The target is a glutaredoxin domain-containing protein from Gammaproteobacteria.

Target sequence: MPLKALALLLFSLVIADYFHLLEPRLTPNNKSVILYSTSWCRYCEQARDFFTRQNIHFIEKDIERDPIARQEYEQYHGQGVPLIVINDTLMQGFQARRFQQLYEK

Starting nanobody, numbered sequentially along the chain: EVQLLESGGGLVQPGGSLRLSCAASGRTSSIVVMAWFRQAPGKERELVSEISRGGSTNYADSVKGRFTISRDNSKNTLYLQMNSLKPEDTAVYYCNAYAEGDWYVRIYWGQGTLVTVSS

Backbone model:
């Protein structure tokens, strides 16, 4: 493959990733999704954006501002934010592929 | 791995002042936010104030105008200047740090320092 063709391919993949063009569409279901978060957390923002793009309903609970949310988070033995609860399954942190696996089980 | 050590608590009369310190050690370069929380007897732990790496601050309504959060990055130390103290400020004060990791922001807590405001 010539260097120019490889460079164009790599650039196209960067553009597609930036615009989420390769993101799989998740199958809708009735699972409960709870997001324990803070307003400034970068990975929490990524989770929010993903749920919005996928039209996934979720309940967000701010563990800095809401003492009840923090109590729930601590009962789950959270180690950081985001902590995501899908029905009864806990997901520490946010990765779109990992979320898809748990959500579509 | 971040360790947090609070100091500066004690007994003070209403209207008095105290300055709390929190020394951070370990992998401090990953810290993106530091904060003070407090827990009064019989109450839930609540956010008092926070400061970002960039210096942006936030305060609970109950302490605005009386408390000032600051950090000295050269010493990896967080401060809380508490002025015009009231009996309702009596609590254990906890230092708190948020450190960025691969998929989440990890949360660290200090052991706490007791502040008692009483005549």
């Amino acid at each position: 493959m010539p260097l120019k063709a490889l460079a164009l391919l790599l650039f196209s993949l960067v553009i597609a990733d930036y615009f989420h063009l390769l993101e799989p569409r998740l199958t809708p279901n009735n699972k409960s999704v709870i997001l324990y978060s803070t307003s400034w957390c970068r990975y929490c923002e990524q989770a929010r954006d993903f749920f919005t793009r996928q039209n996934i309903h979720f309940i967000e609970k701010d563990i800095e501002r809401d003492p009840i949310a923090r109590q729930e988070y601590e009962q789950y033995h959270g180690q950081g934010v985001p902590l995501i609860v899908i029905n009864d399954t806990l997901m520490q942190g946010f990765q779109a592929r990992r979320f898809q696996q748990l959500y579509e089980k | 791995e971040v360790q947090l050590l609070e100091s500066g608590g004690g007994l003070v009369q209403p209207g008095g002042s105290l300055r709390l310190s929190c020394a951070a050690s370990g992998r401090t370069s990953s810290i993106v936010v530091m904060a003070w929380f407090r827990q009064a007897p019989g109450k839930e732990r609540e956010l008092v104030s926070e400061i970002s790496r960039g210096g942006s601050t936030n305060y609970a309504d109950s302490v605005k105008g009386r408390f000032t959060i600051s950090r000295d990055n050269s010493k990896n130390t967080l401060y809380l200047q508490m002025n015009s103290l009231k009996p309702e400020d009596t609590a254990v004060y906890y230092c708190n740090a948020y450190a960025e990791g691969d998929w989440y922001v990890r949360i660290y807590w200090g052991q706490g320092t007791l502040v008692t405001v009483s005549s």

All structures and outcomes here are computed predictions, not measurements, and real binding may differ.

## Round 1: Val32Ala and Ile107Leu

Val32Ala in the binder's CDR1 and Ile107Leu in CDR3 together rank far below the starting design, which remains the baseline. Val32 only grazes target Trp40, whereas Ile107 rests against target Tyr73 and Gly80 and forms a backbone hydrogen bond with Gln79. The variant cannot be placed reliably on the target. Leucine's different branching may spoil the fit, but its effect cannot be separated from that of shortening Val32.

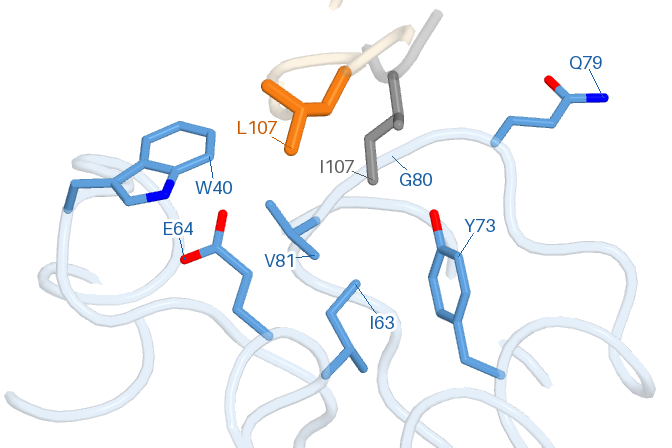
Ile107Leu near target Tyr73, Gln79 and Gly80, with the old side chain gray, the new one orange and target residues blue. These views use one predicted model apiece and draw its polar contacts as dashes; the text goes by what most predictions agree on, which may be fewer bonds.

## Round 2: Tyr104Phe and Val105Ala

With Tyr104Phe and Val105Ala in CDR3, the modelled interaction gets stronger. Without its hydroxyl, residue 104 loses contact with target Gln92 but still lies against Gln79, Gly80 and Gly93. Ala105 gives up target Tyr43 while keeping its Trp40 contact and its backbone hydrogen bond with Val81. Binder Phe37 and Tyr98 gain contacts with target Glu64 and Val81, respectively, suggesting that the trimmed loop lets the binder settle closer. Both edits enter the baseline, with their separate contributions unknown.

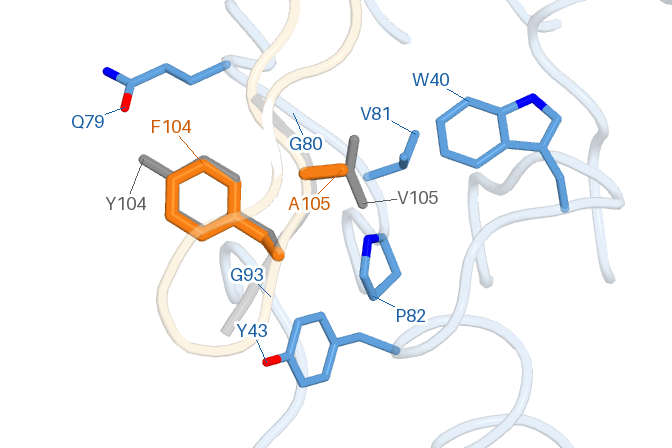
Tyr104Phe and Val105Ala beside target Trp40, Tyr43, Gly80, Val81 and Gly93.

## Round 3: Glu100Pro and Ala105Thr

The CDR3 edits Glu100Pro and Ala105Thr are predicted to be very harmful and are discarded. Glu100 forms a salt bridge with target Arg42 and touches Tyr43; proline, uncharged and conformationally restricted, makes no lasting contact. Thr105 preserves alanine's contacts, although binder Tyr98 parts from target Val81. The lost charge pair, a stiffer loop or the return of a branched side chain at 105 could each contribute.

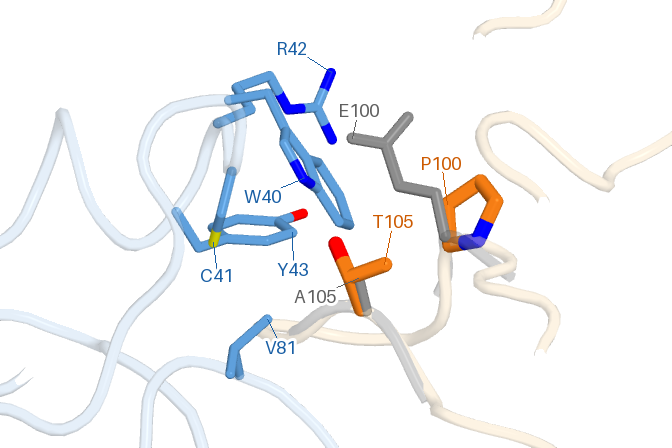
Glu100Pro and Ala105Thr with target Trp40, Arg42, Tyr43 and Val81.

## Round 4: Ala105Phe and Arg106Glu

Combining Ala105Phe with the adjacent Arg106Glu ranks far lower, so the baseline stands. Phe105 retains alanine's contacts and extends to target Cys41, Arg42 and Tyr43, while residue 106 only brushes target Gln79 and Gly80 with either charge. In the binder's framework, Glu44 leaves target Pro67, and Arg45 trades a backbone hydrogen bond to target Arg70 for a close approach of like charges. The larger ring may gain its contacts at the expense of the fit elsewhere.

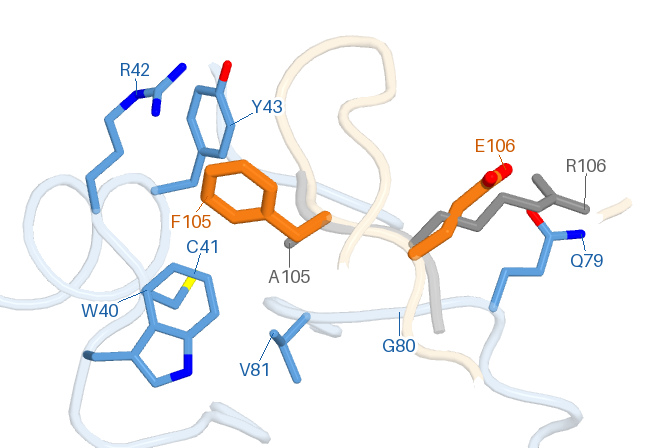
Ala105Phe and Arg106Glu among target Trp40, Cys41, Arg42, Tyr43 and Gln79.

## Round 5: Tyr98Ala

With the single CDR3 edit Tyr98Ala, the design is predicted to bind more tightly and becomes the baseline. Tyrosine contacts target Thr38, Trp40 and Val81 and hydrogen-bonds to Glu64. Alanine keeps only Trp40, and binder Ile107 also loses target Tyr73. These losses do not explain the gain. One possibility is that accommodating a bulky ring and its polar hydroxyl here costs more than their contacts repay.

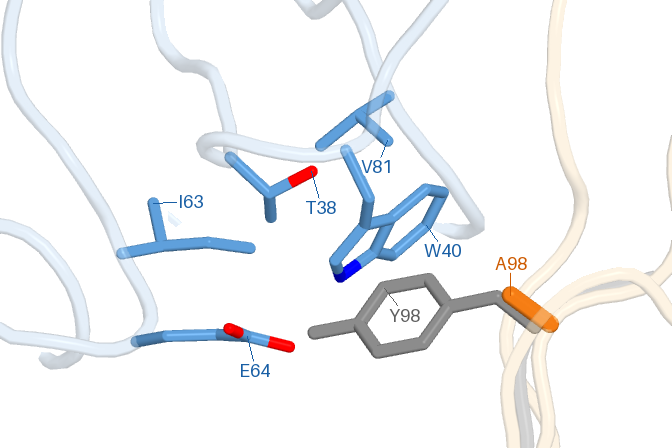
Tyr98Ala beside target Thr38, Trp40, Glu64 and Val81.

## Round 6: Gly101Arg and Phe104Leu

Gly101Arg and Phe104Leu, both in CDR3, rank higher and are carried forward. The backbone hydrogen bond from Gly101 to target Tyr43 disappears, and arginine finds no steady partner. Leu104 keeps phenylalanine's contacts with target Gly80 and Gly93 and adds Val81. A compact nonpolar side chain plausibly suits this patch, where glycines leave the backbone exposed, but neither edit is tested alone.

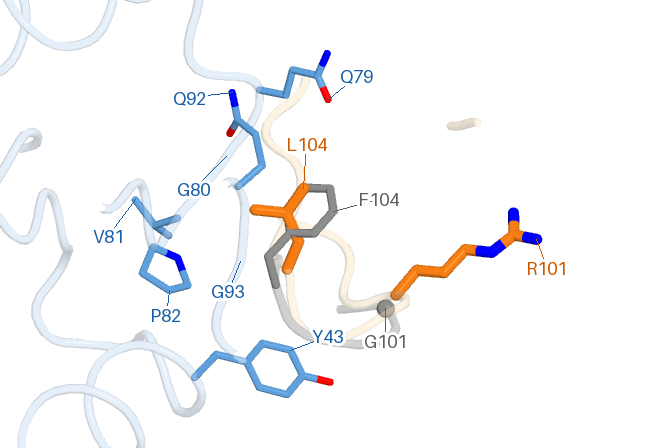
Gly101Arg and Phe104Leu with target Tyr43, Gly80, Val81 and Gly93.

## Round 7: Glu50Val and Ala98Glu

After Glu50Val in CDR2 and Ala98Glu in CDR3, the modelled interaction gets weaker, and neither edit is kept. Val50 removes a negative charge near target Glu64 and touches Trp40. Glu98 hydrogen-bonds to target Thr38 but places another negative charge beside Glu64, so one repulsion is probably exchanged for another. Binder Val32 and Ala105 also lose contact with target Trp40.

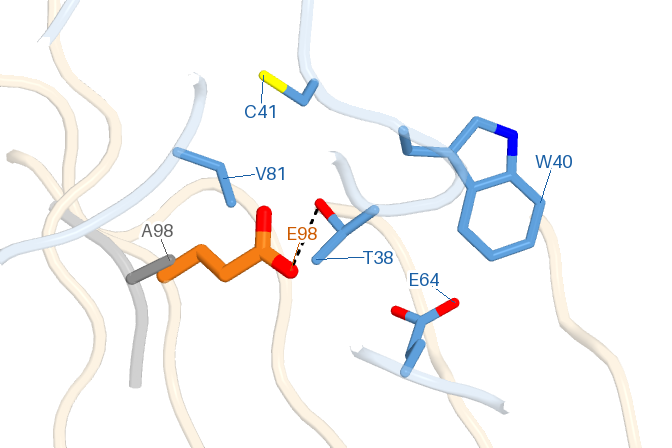
Ala98Glu near target Thr38, Trp40 and Glu64.

## Round 8: Arg106His

Arg106His alone is predicted to be harmless, ranking about level with the baseline, which keeps arginine. Arg106 lies against target Gln79 and hydrogen-bonds to it, whereas histidine only skims Gln79 and Gly80. Binder Trp103 gains contact with target Tyr43, and binder Leu104 with target Gln79. Either the hydrogen bond is worth little or these new contacts compensate.

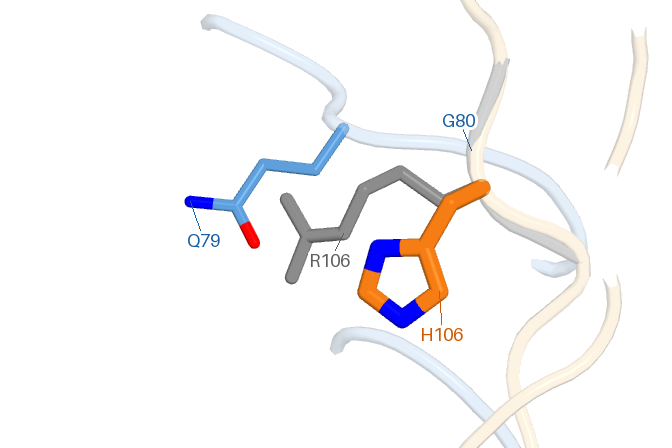
Arg106His beside target Gln79 and Gly80.

## Round 9: Val33Trp and Trp103Thr

A design carrying Val33Trp in CDR1 and Trp103Thr in CDR3 is predicted to bind much more weakly and is set aside. Residue 33 still touches target Trp40, but binder Val32 no longer does. Thr103 preserves the backbone hydrogen bond with target Phe94 and the Gln95 contact, even adding packing and another hydrogen bond at Phe94. The contacts leave so large a drop unexplained; crowding at 33 and loss of the broad indole surface at 103 are both possible causes.

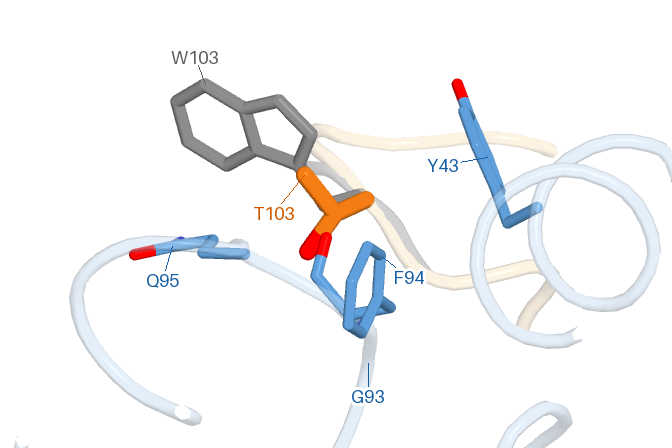
Trp103Thr with target Tyr43, Gly93, Phe94 and Gln95.

## Round 10: Ile107Lys

On its own, Ile107Lys ranks far lower, and isoleucine stays. In the baseline, this CDR3 residue sits against target Gly80 and Val81 while its backbone pairs with Gln79. With lysine, no dependable binding arrangement emerges. The likely reading is that this site favors isoleucine's nonpolar, branched shape over a flexible chain whose charge needs water or a partner.

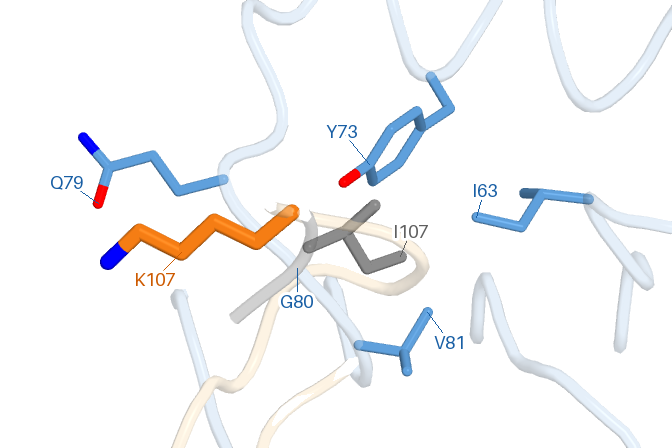
Ile107Lys laid onto the earlier design's pose, near target Tyr73, Gln79, Gly80 and Val81.

## Round 11: Glu100Asp and Arg106Ser

Glu100Asp and Arg106Ser make the modelled interaction much weaker, leaving the baseline unchanged. The shorter Asp100 keeps the salt bridge to target Arg42 and the Tyr43 contact but no longer packs against Arg42. Ser106 loses the hydrogen bond to target Gln79. Because histidine loses that bond harmlessly, glutamate's extra reach may matter, although serine could carry a cost that the larger histidine avoids.

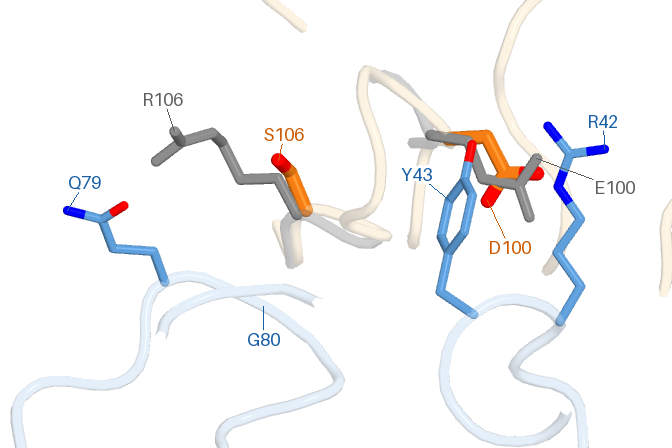
Glu100Asp and Arg106Ser with target Arg42, Tyr43, Gln79 and Gly80.

## Round 12: Val32Asp and Leu104Tyr

The pair Val32Asp and Leu104Tyr is predicted to be harmful and is dropped. Val32 rests on target Trp40 in this baseline, but aspartate, a poor match for a nonpolar ring face, holds no contact. Tyr104 keeps target Gly80 and exchanges Val81 and Gly93 for Gln92. Binder Glu100 also loses its packing against target Arg42 and Tyr43, so the cost may be spread over several sites.

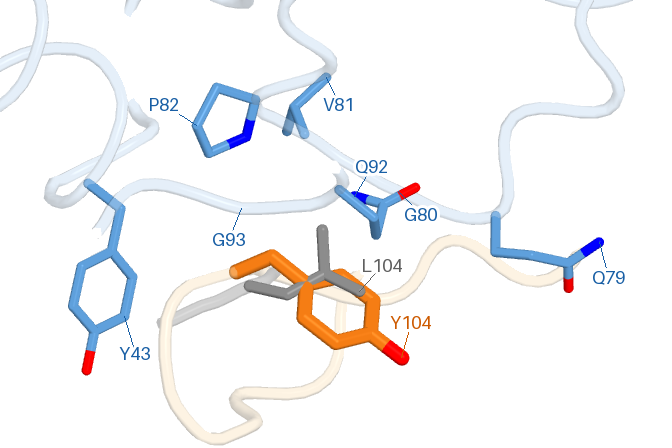
Leu104Tyr among target Gly80, Val81, Gln92 and Gly93.

## Round 13: Glu100Ile and Ala105Leu

Glu100Ile with Ala105Leu ranks far below the baseline and is not retained. The predicted complex is too uncertain for its contacts to be read. Isoleucine cannot replace glutamate's salt bridge to target Arg42, and leucine may be too large where alanine fits beside target Trp40 and Val81. Either could account for the result.

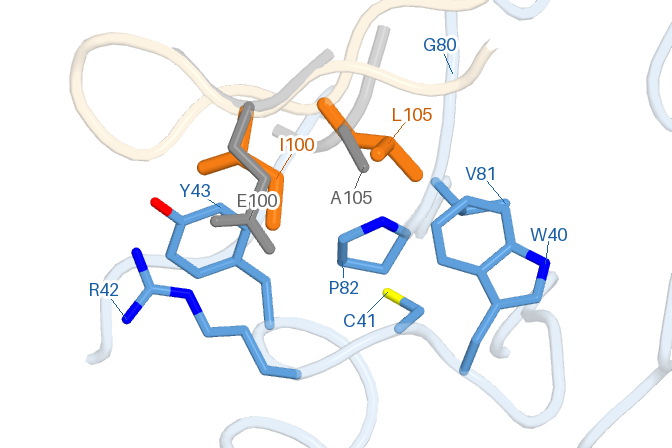
Glu100Ile and Ala105Leu laid onto the earlier design's pose, with target Trp40, Arg42, Tyr43 and Val81.

## Round 14: Ala98Glu and Ile107Asp

With Ala98Glu and Ile107Asp in CDR3, predicted binding is much weaker, and the baseline holds. The binder shifts on the target. Glu98 leaves target Trp40 for a salt bridge with Arg42 and a hydrogen bond to Tyr43. Asp107 also reaches those two residues, and its backbone pairs with target Val81 instead of Gln79. Binder Val32 and Val33 both lose target Trp40, suggesting that the new polar bonds cannot repay the lost nonpolar packing.

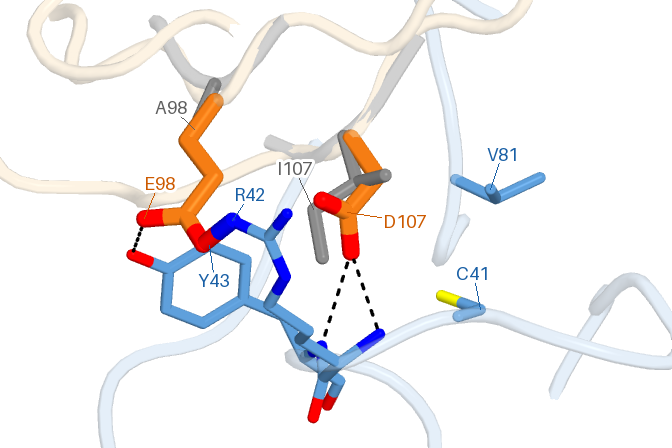
Ala98Glu and Ile107Asp near target Arg42, Tyr43 and Val81, with the old binder laid onto the new pose.

## Round 15: Leu104Met and Arg106Phe

Leu104Met and Arg106Phe are together predicted to be very harmful, so neither goes forward. Met104 adds target Gln92 to leucine's contacts, and Phe106 lies against target Gln79 and Gly80 without arginine's hydrogen bond. The binder moves, separating its Val32 from target Trp40 and breaking the backbone hydrogen bond from its Arg45 to target Arg70. New contacts form elsewhere, but apparently in a poorer overall fit.

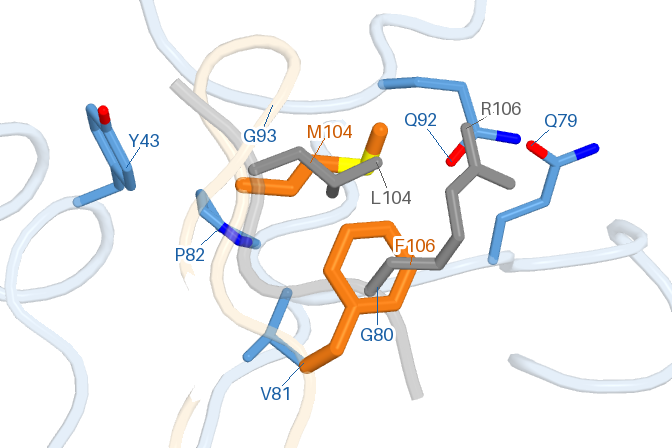
Leu104Met and Arg106Phe beside target Gln79, Gly80, Val81 and Gln92.

## Round 16: Val33Ile and Leu104Asn

The edits Val33Ile and Leu104Asn rank lower and are left behind. Ile33 touches target Trp40 as valine does. Asn104 hydrogen-bonds to target Gln92 and the backbone of Gln79 and Val81, but gives up leucine's packing on Val81. Binder Ile107 loses its backbone bond with target Gln79, and binder Val32 its contact with target Trp40. An amide must shed water to form such bonds, which may limit their benefit.

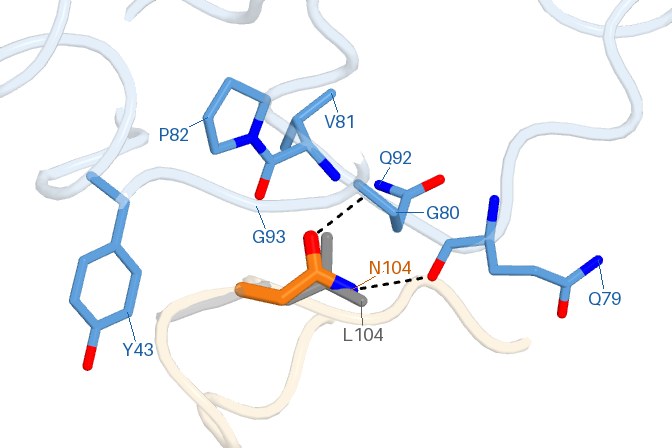
Leu104Asn with target Gln79, Gly80, Val81 and Gln92.

## Round 17: Glu50Leu and Arg106Asn

With Glu50Leu and Arg106Asn, the modelled interaction gets much weaker, and both edits are rejected. Leu50 removes the negative charge near target Glu64 but makes only glancing contact with that residue and Trp40. Asn106 loses the hydrogen bond to target Gln79, much as the tolerated histidine does. These small contact changes do not explain the large drop.

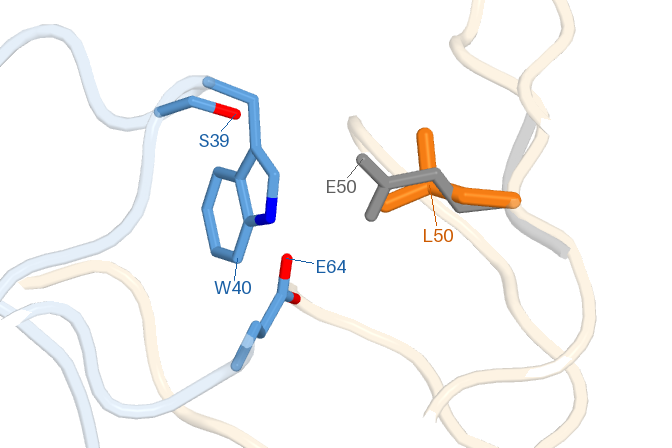
Glu50Leu near target Ser39, Trp40 and Glu64.

## What the predictions favor

The best design is the baseline from round 6, carrying Tyr98Ala, Gly101Arg, Tyr104Leu (by way of phenylalanine) and Val105Ala. It ranks far higher than the start, and its interface is predicted with confidence.

Final sequence: EVQLLESGGGLVQPGGSLRLSCAASGRTSSIVVMAWFRQAPGKERELVSEISRGGSTNYADSVKGRFTISRDNSKNTLYLQMNSLKPEDTAVYYCNAAAERDWLARIYWGQGTLVTVSS

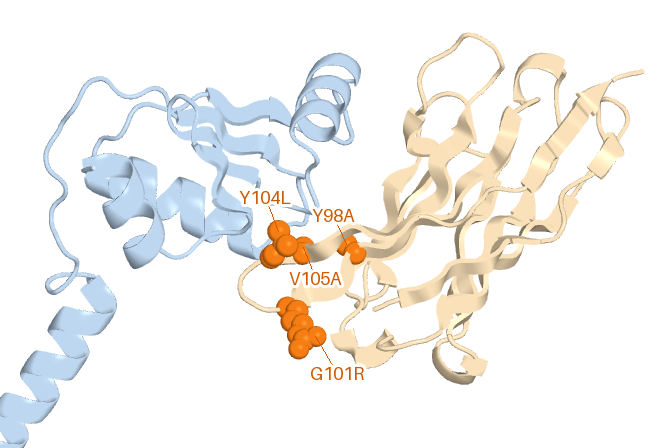
The final complex, with the target pale blue, the binder pale orange and side chains that differ from the start as orange spheres.

The predictions favor a CDR3 that pairs backbone to backbone with the target, joining binder Trp103, Ala105 and Ile107 to target Phe94, Val81 and Gln79, respectively. Around target Trp40 they favor small nonpolar binder side chains: valine at 32 and 33, and alanine at 98 and 105. Binder Leu104 and Ile107 supply aliphatic cover for target Gly80 and Val81, while binder Glu100 offers both charge and reach toward target Arg42. Framework residues Phe37, Glu44 and Arg45 extend the interface to target Glu64, Pro67 and Arg70.

The firmest lessons come from single edits to the binder: alanine is preferred to tyrosine at 98, isoleucine is strongly preferred to lysine at 107, and histidine can replace arginine at 106. Paired edits suggest, less certainly, avoiding acids at 32, 98 and 107, larger residues at 33 and 105, polar groups at 104, and replacements for Glu100 or Trp103. Neither design with a nonpolar residue at 50 improves, despite removing an apparent repulsion there. Overall, the predictions favor compact side chains that preserve the backbone pairing and the packing around target Trp40 over ones that simply add contacts.